Mutating a nanobody against a PTS EIIB protein

The target was a PTS EIIB type-4 domain-containing protein from the Terrabacteria group.

Target sequence: MISLFRIDFRLLHYQTSQVWPKKLDINMIVVANDAVIQDPLRMSLMKMSAPANCGLKILSVEKAGLFLMDPKNERRRIELLVETPKDALRIIRSVPGIQHLNVALMKGGPGKKMVCPSLAFAPEDYDDLRSIVDLGVKAESYVTPDERPVSITKYL

Starting nanobody, numbered sequentially along the chain: QVQLQESGGGLVQAGGSLRLSCTTSGRINESYVLSWFRQAPGEEREFVGAILWSGGSTDYADSVKGRFTISRDNAKNTFYLQMNSLKTEDTAVYYCAAVDIDIDVFHPSNAYWGQGTQVTVSS

The predicted pose of the binder on its target:
Amino acid sequence: MISLFRIDFRLLHYQTSQVWPKKLDINMIVVANDAVIQDPLRMSLMKMSAPANCGLKILSVEKAGLFLMDPKNERRRIELLVETPKDALRIIRSVPGIQHLNVALMKGGPGKKMVCPSLAFAPEDYDDLRSIVDLGVKAESYVTPDERPVSITKYL
Amino acid sequence: QVQLQESGGGLVQAGGSLRLSCTTSGRINESYVLSWFRQAPGEEREFVGAILWSGGSTDYADSVKGRFTISRDNAKNTFYLQMNSLKTEDTAVYYCAAVDIDIDVFHPSNAYWGQGTQVTVSS
């Protein structure tokens, strides 16, 4: 069961490694990212950041979809992390029954528009987030458990 | 299965140099990443740098780039942290660590840690 599906450009960081796992009683974190699987040094640092009492898997986006569809993982309480709306959309299209997405942190930069303090969108992010909403996924912006969620459609 | 032991810590003046060693026991293979971390009093443990055992690719924290270099000696099962142009801010306990990145489901207990060695940089 996916207990949290989150876009966070830092992948594993304080909120995703220390706060949310305790709040939701997560027992497995899945990082779905095509770049990290090809970077042994980054993968190692990420593994060293894993919280106590959680298993950590780092997978390509495609293999993460296969892992999530495997009935053997049905009873796990999973935190699923992706870096971008594109990768979130890839998971949503391949894994049936996803209903919720936390659009938490997206990095600013050249060619991006800051839509709120935690989110900056490139032009392609708008398209990907619109596609996610059109598929019936409830996409909401929040970083911490204490924040009031904001529908991502406010920024589209 | 893998044991790590740091050595070479000590007191050094700012601007000076020091070389730390981490001797590994047990089997280290191609999929291991060996790392240096440091922890100053009252602070969280901070990444310093890492080396992939196979091929020797390295990466460093921004705070130490250009000053610190990691190297290895496969024959001695040892990797090193060469610290140059030391600053008082580099004062910390330095730890070496090892991780096998091929472990499918990773838990924190799968990481190997040394006991630490004190580095003190005086002004």
């Amino acid at each position: 069961m996916i207990s949290l599906f989150r876009i966070d450009f830092r992948l594993l960081h304080y909120q995703t490694s220390q706060v949310w796992p305790k709040k939701l009683d997560i027992n497995m974190i899945v990082v779905a990212n095509d770049a990290v699987i090809q970077d042994p040094l980054r993968m190692s640092l990420m593994k060293m950041s894993a919280p106590a009492n959680c298993g950590l898997k780092i997978l390509s986006v495609e293999k993460a979809g296969l892992f999530l569809m495997d009935p053997k993982n049905e009873r796990r309480r999973i935190e699923l992390l992706v870096e971008t709306p594109k990768d979130a959309l890839r998971i949503i299209r391949s894994v049936p029954g996803i209903q919720h997405l936390n659009v938490a942190l997206m990095k600013g930069g050249p060619g991006k528009k800051m839509v709120c303090p935690s989110l900056a969108f490139a032009p392609e992010d708008y398209d990907d987030l619109r596609s996610i909403v059109d598929l019936g996924v409830k996409a909401e912006s929040y970083v911490t458990p204490d924040e009031r969620p904001v529908s991502i459609t406010k920024y589209l | 299965q893998v044991q790590l032991q740091e050595s070479g810590g000590g007191l050094v003046q700012a601007g000076g140099s020091l070389r730390l060693s981490c001797t590994t026991s047990g089997r280290i293979n191609e999929s291991y990443v060996l790392s240096w971390f440091r922890q100053a009093p009252g602070e969280e443990r901070e990444f310093v740098g890492a080396i992939l055992w196979s091929g020797g690719s390295t990466d460093y924290a921004d705070s130490v780039k250009g000053r610190f270099t990691i190297s290895r000696d496969n024959a001695k099962n040892t990797f090193y942290l060469q610290m140059n142009s030391l600053k008082t801010e580099d004062t910390a306990v330095y730890y070496c660590a090892a991780v096998d990145i091929d472990i499918d489901v990773f838990h924190p207990s799968n990481a190997y840690w040394g006991q630490g060695t004190q580095v003190t940089v005086s002004s």

The structures and binding effects described here, however plausible, were computed and not measured.

The first variant, L52S/D104E/F106Y, came out far behind the starting nanobody, the initial reference, in the prediction. In CDR3, E104 kept the salt bridge to target K57 and Y106 added packing on target A50 and L56. In CDR2, S52 lost leucine's contact with target P40, which may have outweighed the gains.

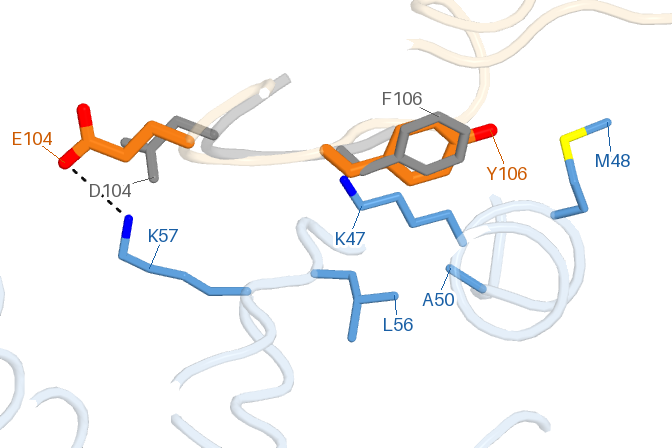
F106Y and D104E near target K47, A50, L56 and K57, with old side chains gray, new ones orange and target residues blue. Throughout, dashed lines are the polar contacts of just the one model drawn; the text follows the consensus of the predictions, so the two can differ.

I101H was predicted to diminish binding sharply. The CDR3 isoleucine had rested against target helix residues P40 and S44, with a backbone hydrogen bond to K47. The variant could not be placed reliably, perhaps because a polar ring suited this spot poorly.

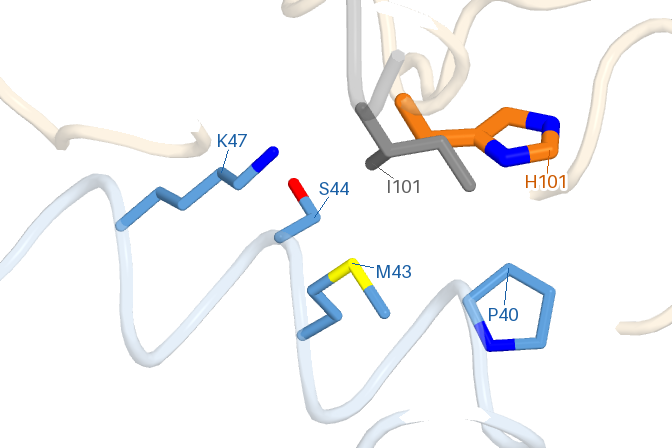
I101H overlaid on the reference pose, near target P40, S44 and K47.

With I101V, computed binding stayed about level, and isoleucine was retained. Valine, also branched and nonpolar, made the same contacts, suggesting that isoleucine's extra carbon contributed little.

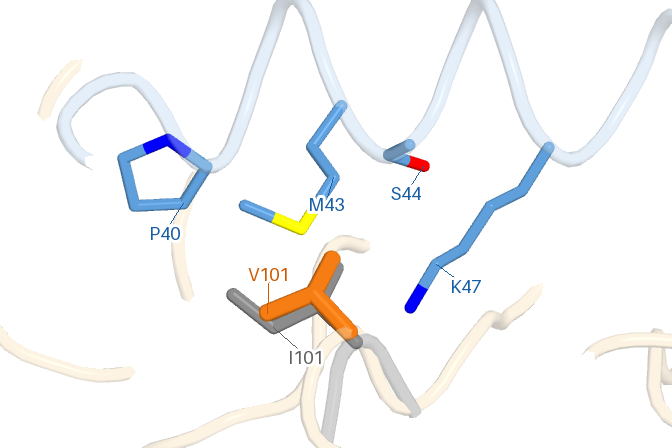
I101V beside target P40, S44 and K47.

Predicted affinity decreased greatly with V33L/V99M/D104E. Nanobody V33 in CDR1 had touched target P40, L41 and S44, while V99 in CDR3 lay against target M48. Longer side chains may have crowded the helix, but no dependable pose emerged to show it.

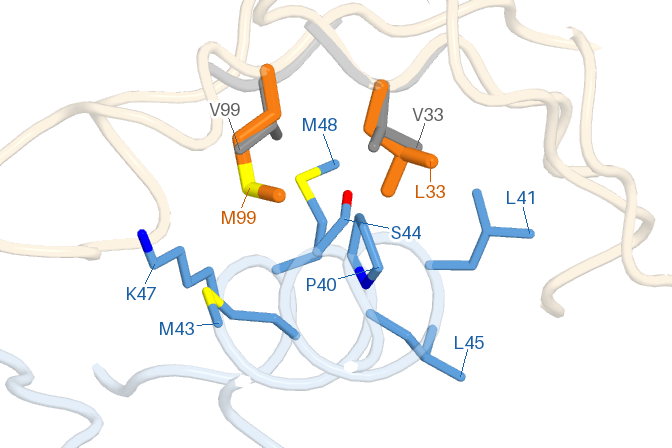
V33L and V99M overlaid on the reference pose, near target P40, L41, S44 and M48.

A50Y/L52T/D104Y was expected to be a much weaker binder. It put a large ring where the nanobody's alanine had grazed target L41, shortened the side chain on target P40, and removed the charge paired with target K57. Its position was uncertain, and any of these could have been responsible.

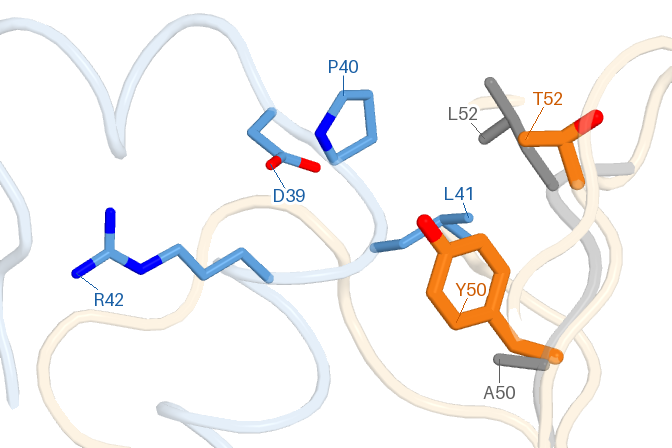
A50Y and L52T overlaid on the reference pose, near target P40 and L41.

Computed binding went down steeply for A97T/V99Y/I101L, which had no reliable pose. In CDR3, A97 had brushed target M48 and V99 had pressed against it, so there may have been little room for added bulk. Leucine also changed the branching of the side chain facing target P40 and S44.

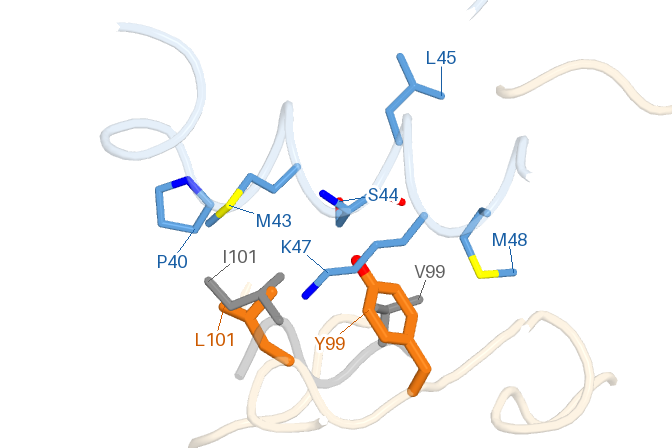
I101L and V99Y near target P40, S44 and M48.

D100E fell far behind in the prediction. This CDR3 aspartate had only skimmed target K47, and glutamate preserved its charge, yet the variant could not be placed with confidence. The contacts did not explain so large an effect.

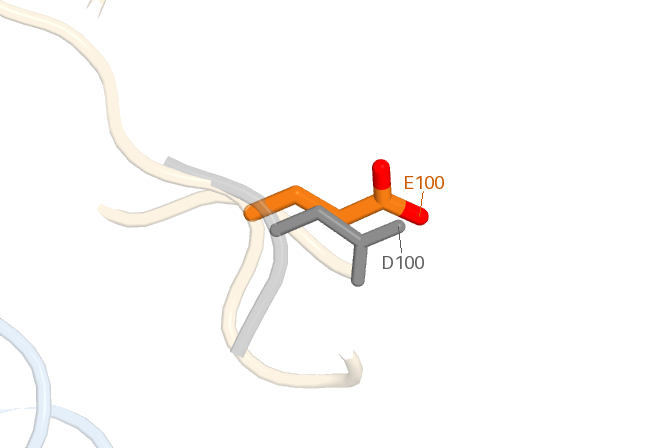
D100E, with no target residue close enough to draw.

I51F/H107F/P108L was predicted to boost binding and became the reference. In CDR3, F107 gave up histidine's hydrogen bond to the backbone of target C54 and lay against C54 and G55. L108 reached target M48, whereas proline had touched target P51. In CDR2, F51 remained marginal to target L41, although nanobody S57 gained contact there. Better nonpolar packing by CDR3 was a plausible cause, but no mutation was tested alone.

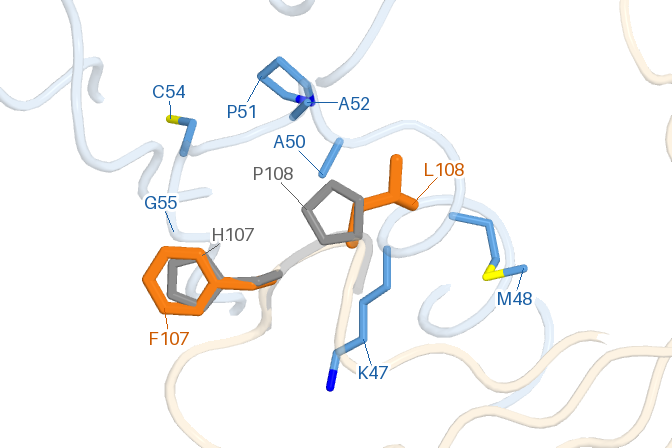
P108L and H107F near target M48, P51, C54 and G55.

Against this new reference, L52W/D59H/F106L greatly decreased predicted affinity. It enlarged the side chain on target P40, replaced an acid at the fringe of target L41, and removed the ring lying on target K47. With no trustworthy pose, crowding and lost packing both remained possible.

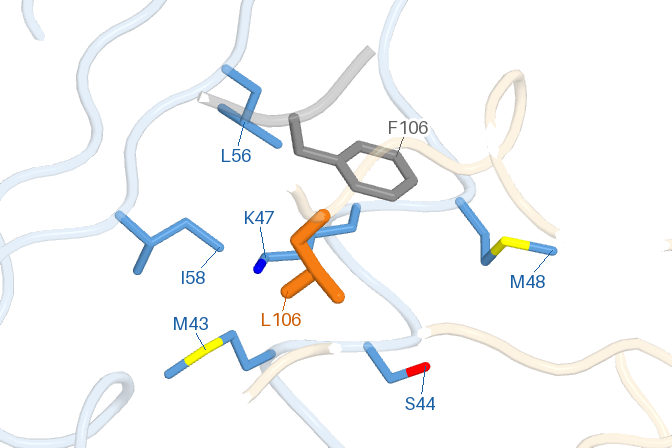
F106L overlaid on the reference pose, near target K47 and L56.

A50E/V99W/F106Y also sent computed binding far down and left the pose unresolved. A charge beside the hydrophobic target L41, or a bulky tryptophan against target M48, could have been costly. The part played by the new tyrosine, where phenylalanine had met target K47, could not be separated.

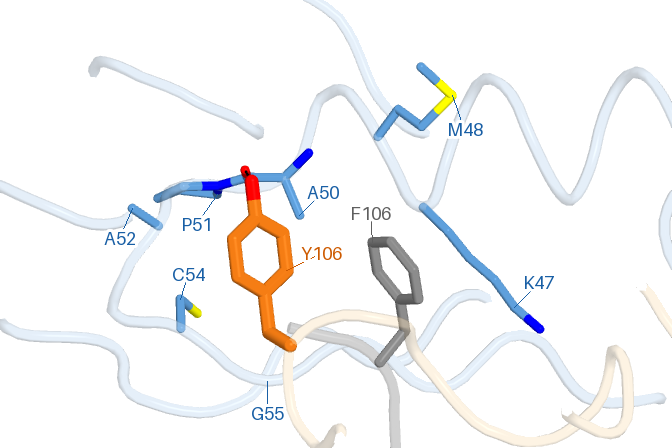
F106Y near target K47, M48 and A50.

V33A alone was expected to make a much weaker binder. In the reference, this valine sat against target L41 and S44. Alanine lacks two of its methyl groups and gave no convincing pose, suggesting that the helix needed this space filled.

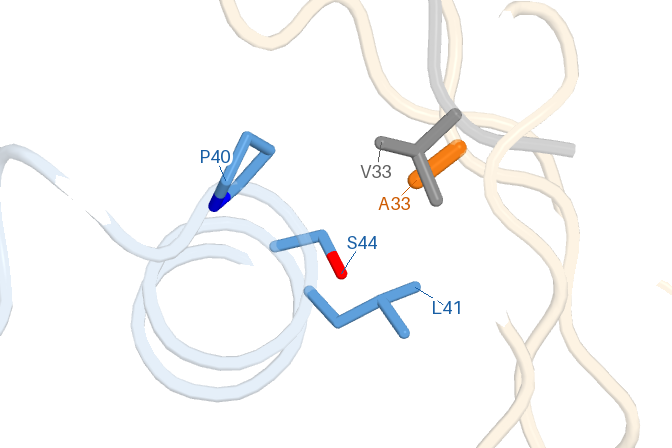
V33A beside target P40, L41 and S44.

L52I/V105S/F106D was predicted to diminish binding severely. Nanobody V105 had contacted target M28, G55 and K57, and F106 had covered target K47 while pairing its backbone with L56. The variant had no clear placement. Small polar residues probably sacrificed that packing, though the reshaped side chain at target P40 may also have mattered.

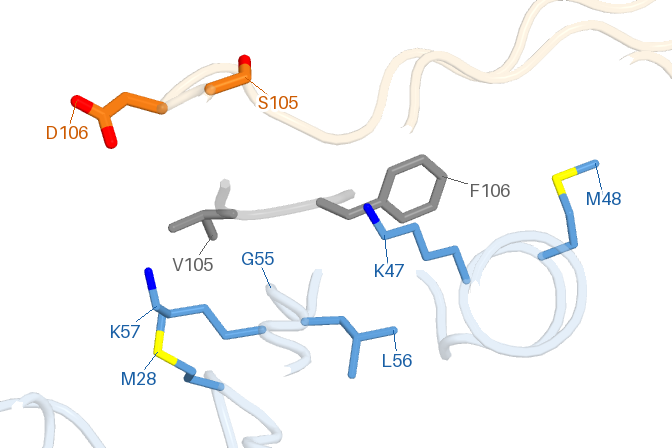
F106D and V105S overlaid on the reference pose, near target M28, K47, L56 and K57.

With F106W, predicted affinity increased greatly, and this variant became the reference. Tryptophan kept the packing on target K47 and the backbone pairing with target L56. It also packed against L56 and hydrogen-bonded to the backbone of K47, while nanobody V99 gained contact with target S44 and K47. The benefit likely came from a larger ring carrying an NH donor, which phenylalanine lacks.

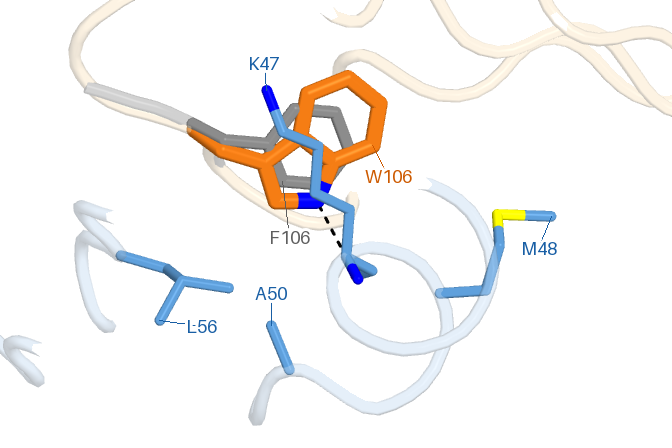
F106W beside target K47, M48, A50 and L56.

V33T/L52D/L108N came out far behind in the prediction. Nonpolar side chains that had met target P40, L41, S44 and M48 all became polar or charged, and the pose was uncertain. Burying such groups without partners costs energy, which may explain the loss.

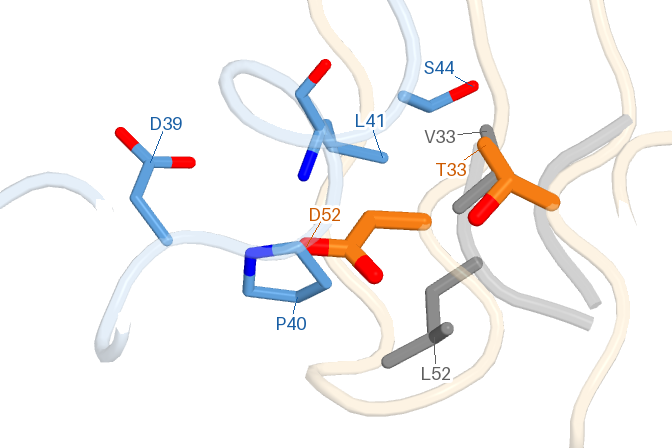
V33T and L52D overlaid on the reference pose, near target P40, L41 and S44.

When D100E was made in the updated reference, computed binding again went down sharply. E100 formed a backbone hydrogen bond to target K47, but nanobody I103 lost its own. Nanobody I101 and S57 also lost contact with target S44 and L41, respectively. Aspartate may therefore have helped hold CDR3 in shape.

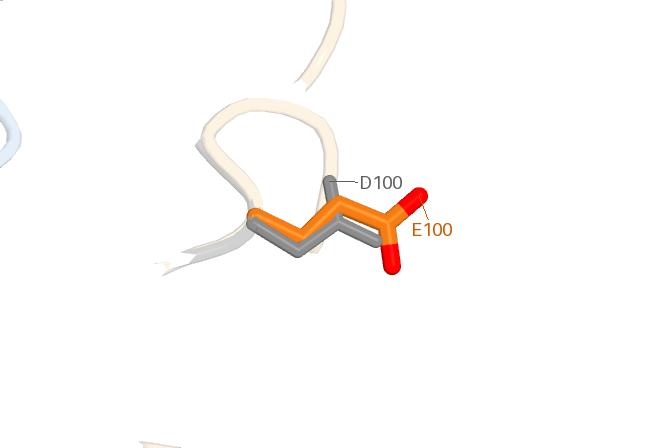
D100E, with no target residue near enough to show.

F51Y left predicted affinity essentially unchanged and was not carried forward. Either ring only grazed target L41, and the loss of nanobody S57's contact with that leucine appeared to matter little.

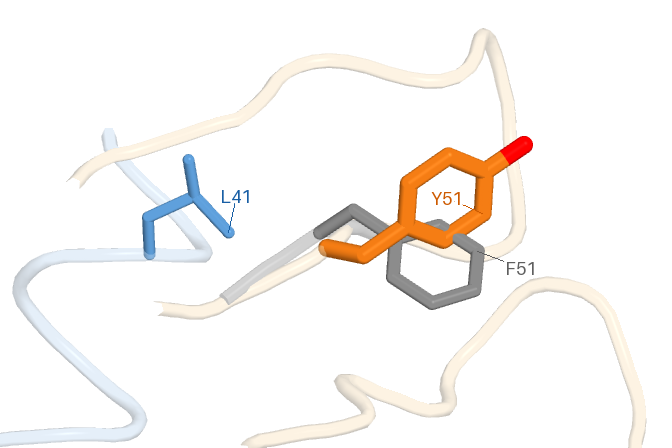
F51Y near target L41.

I103D was expected to be a far weaker binder. The backbone hydrogen bond from this CDR3 position to target K47 disappeared, and nanobody D100 made one instead. A similar exchange had accompanied D100E, suggesting an unfavorable shift of the loop that a negative charge near lysine did not offset.

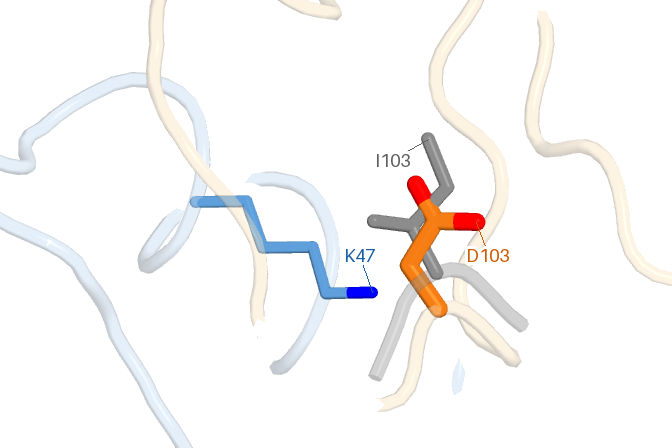
I103D near target K47.

E30S/W53R/W106F was predicted to diminish binding greatly, and no firm pose was found. Nanobody E30 and W53 had made no steady contact with the target. Reverting W106 removed the side-chain hydrogen bond to target K47 and probably accounted for some of the loss, although indirect effects of the other mutations could not be excluded.

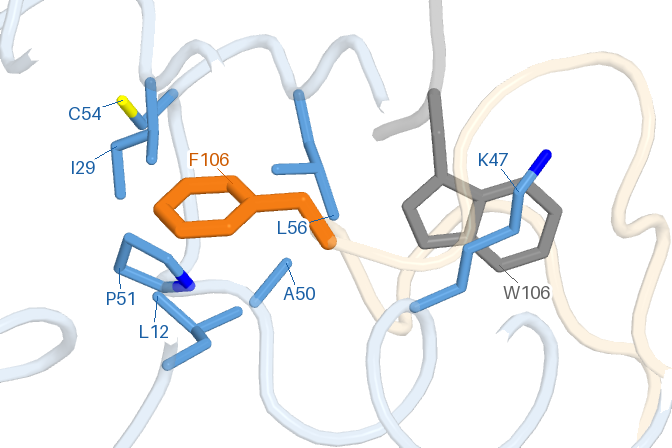
W106F overlaid on the reference pose, near target K47 and L56.

The best design overall carried I51F/F106W/H107F/P108L. It came out far ahead of the starting nanobody in the prediction, with a confidently modelled interface.

Final sequence: QVQLQESGGGLVQAGGSLRLSCTTSGRINESYVLSWFRQAPGEEREFVGAFLWSGGSTDYADSVKGRFTISRDNAKNTFYLQMNSLKTEDTAVYYCAAVDIDIDVWFLSNAYWGQGTQVTVSS

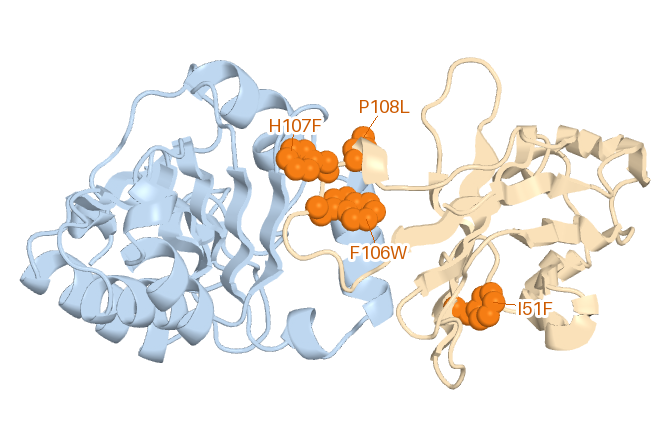
The final complex, with the target pale blue, the nanobody pale orange and the mutated side chains as orange spheres.

Against this target, the predictions favored closely fitted nonpolar contacts along the helix from P40 to M48, with CDR3 also pairing with the strand at L56. On the nanobody, the clearest preference was tryptophan at 106, which combined packing with a hydrogen bond. Aromatic F107 and aliphatic L108 were favored as part of a group with F51. The helix was covered by the nanobody's modest aliphatic side chains at V33, L52, V99 and I101, the last of which tolerated valine, along with framework F37, F47 and W113. Nanobody V105 and D104 supplied packing and an opposite charge at target K57.

The predictions disfavored shrinking nanobody V33, placing histidine at 101, lengthening D100 or making 103 acidic. Variants that added bulk at 33, 50, 52 or 99, or made the packing residues polar, also fared poorly, though those mutations were tested only in combination.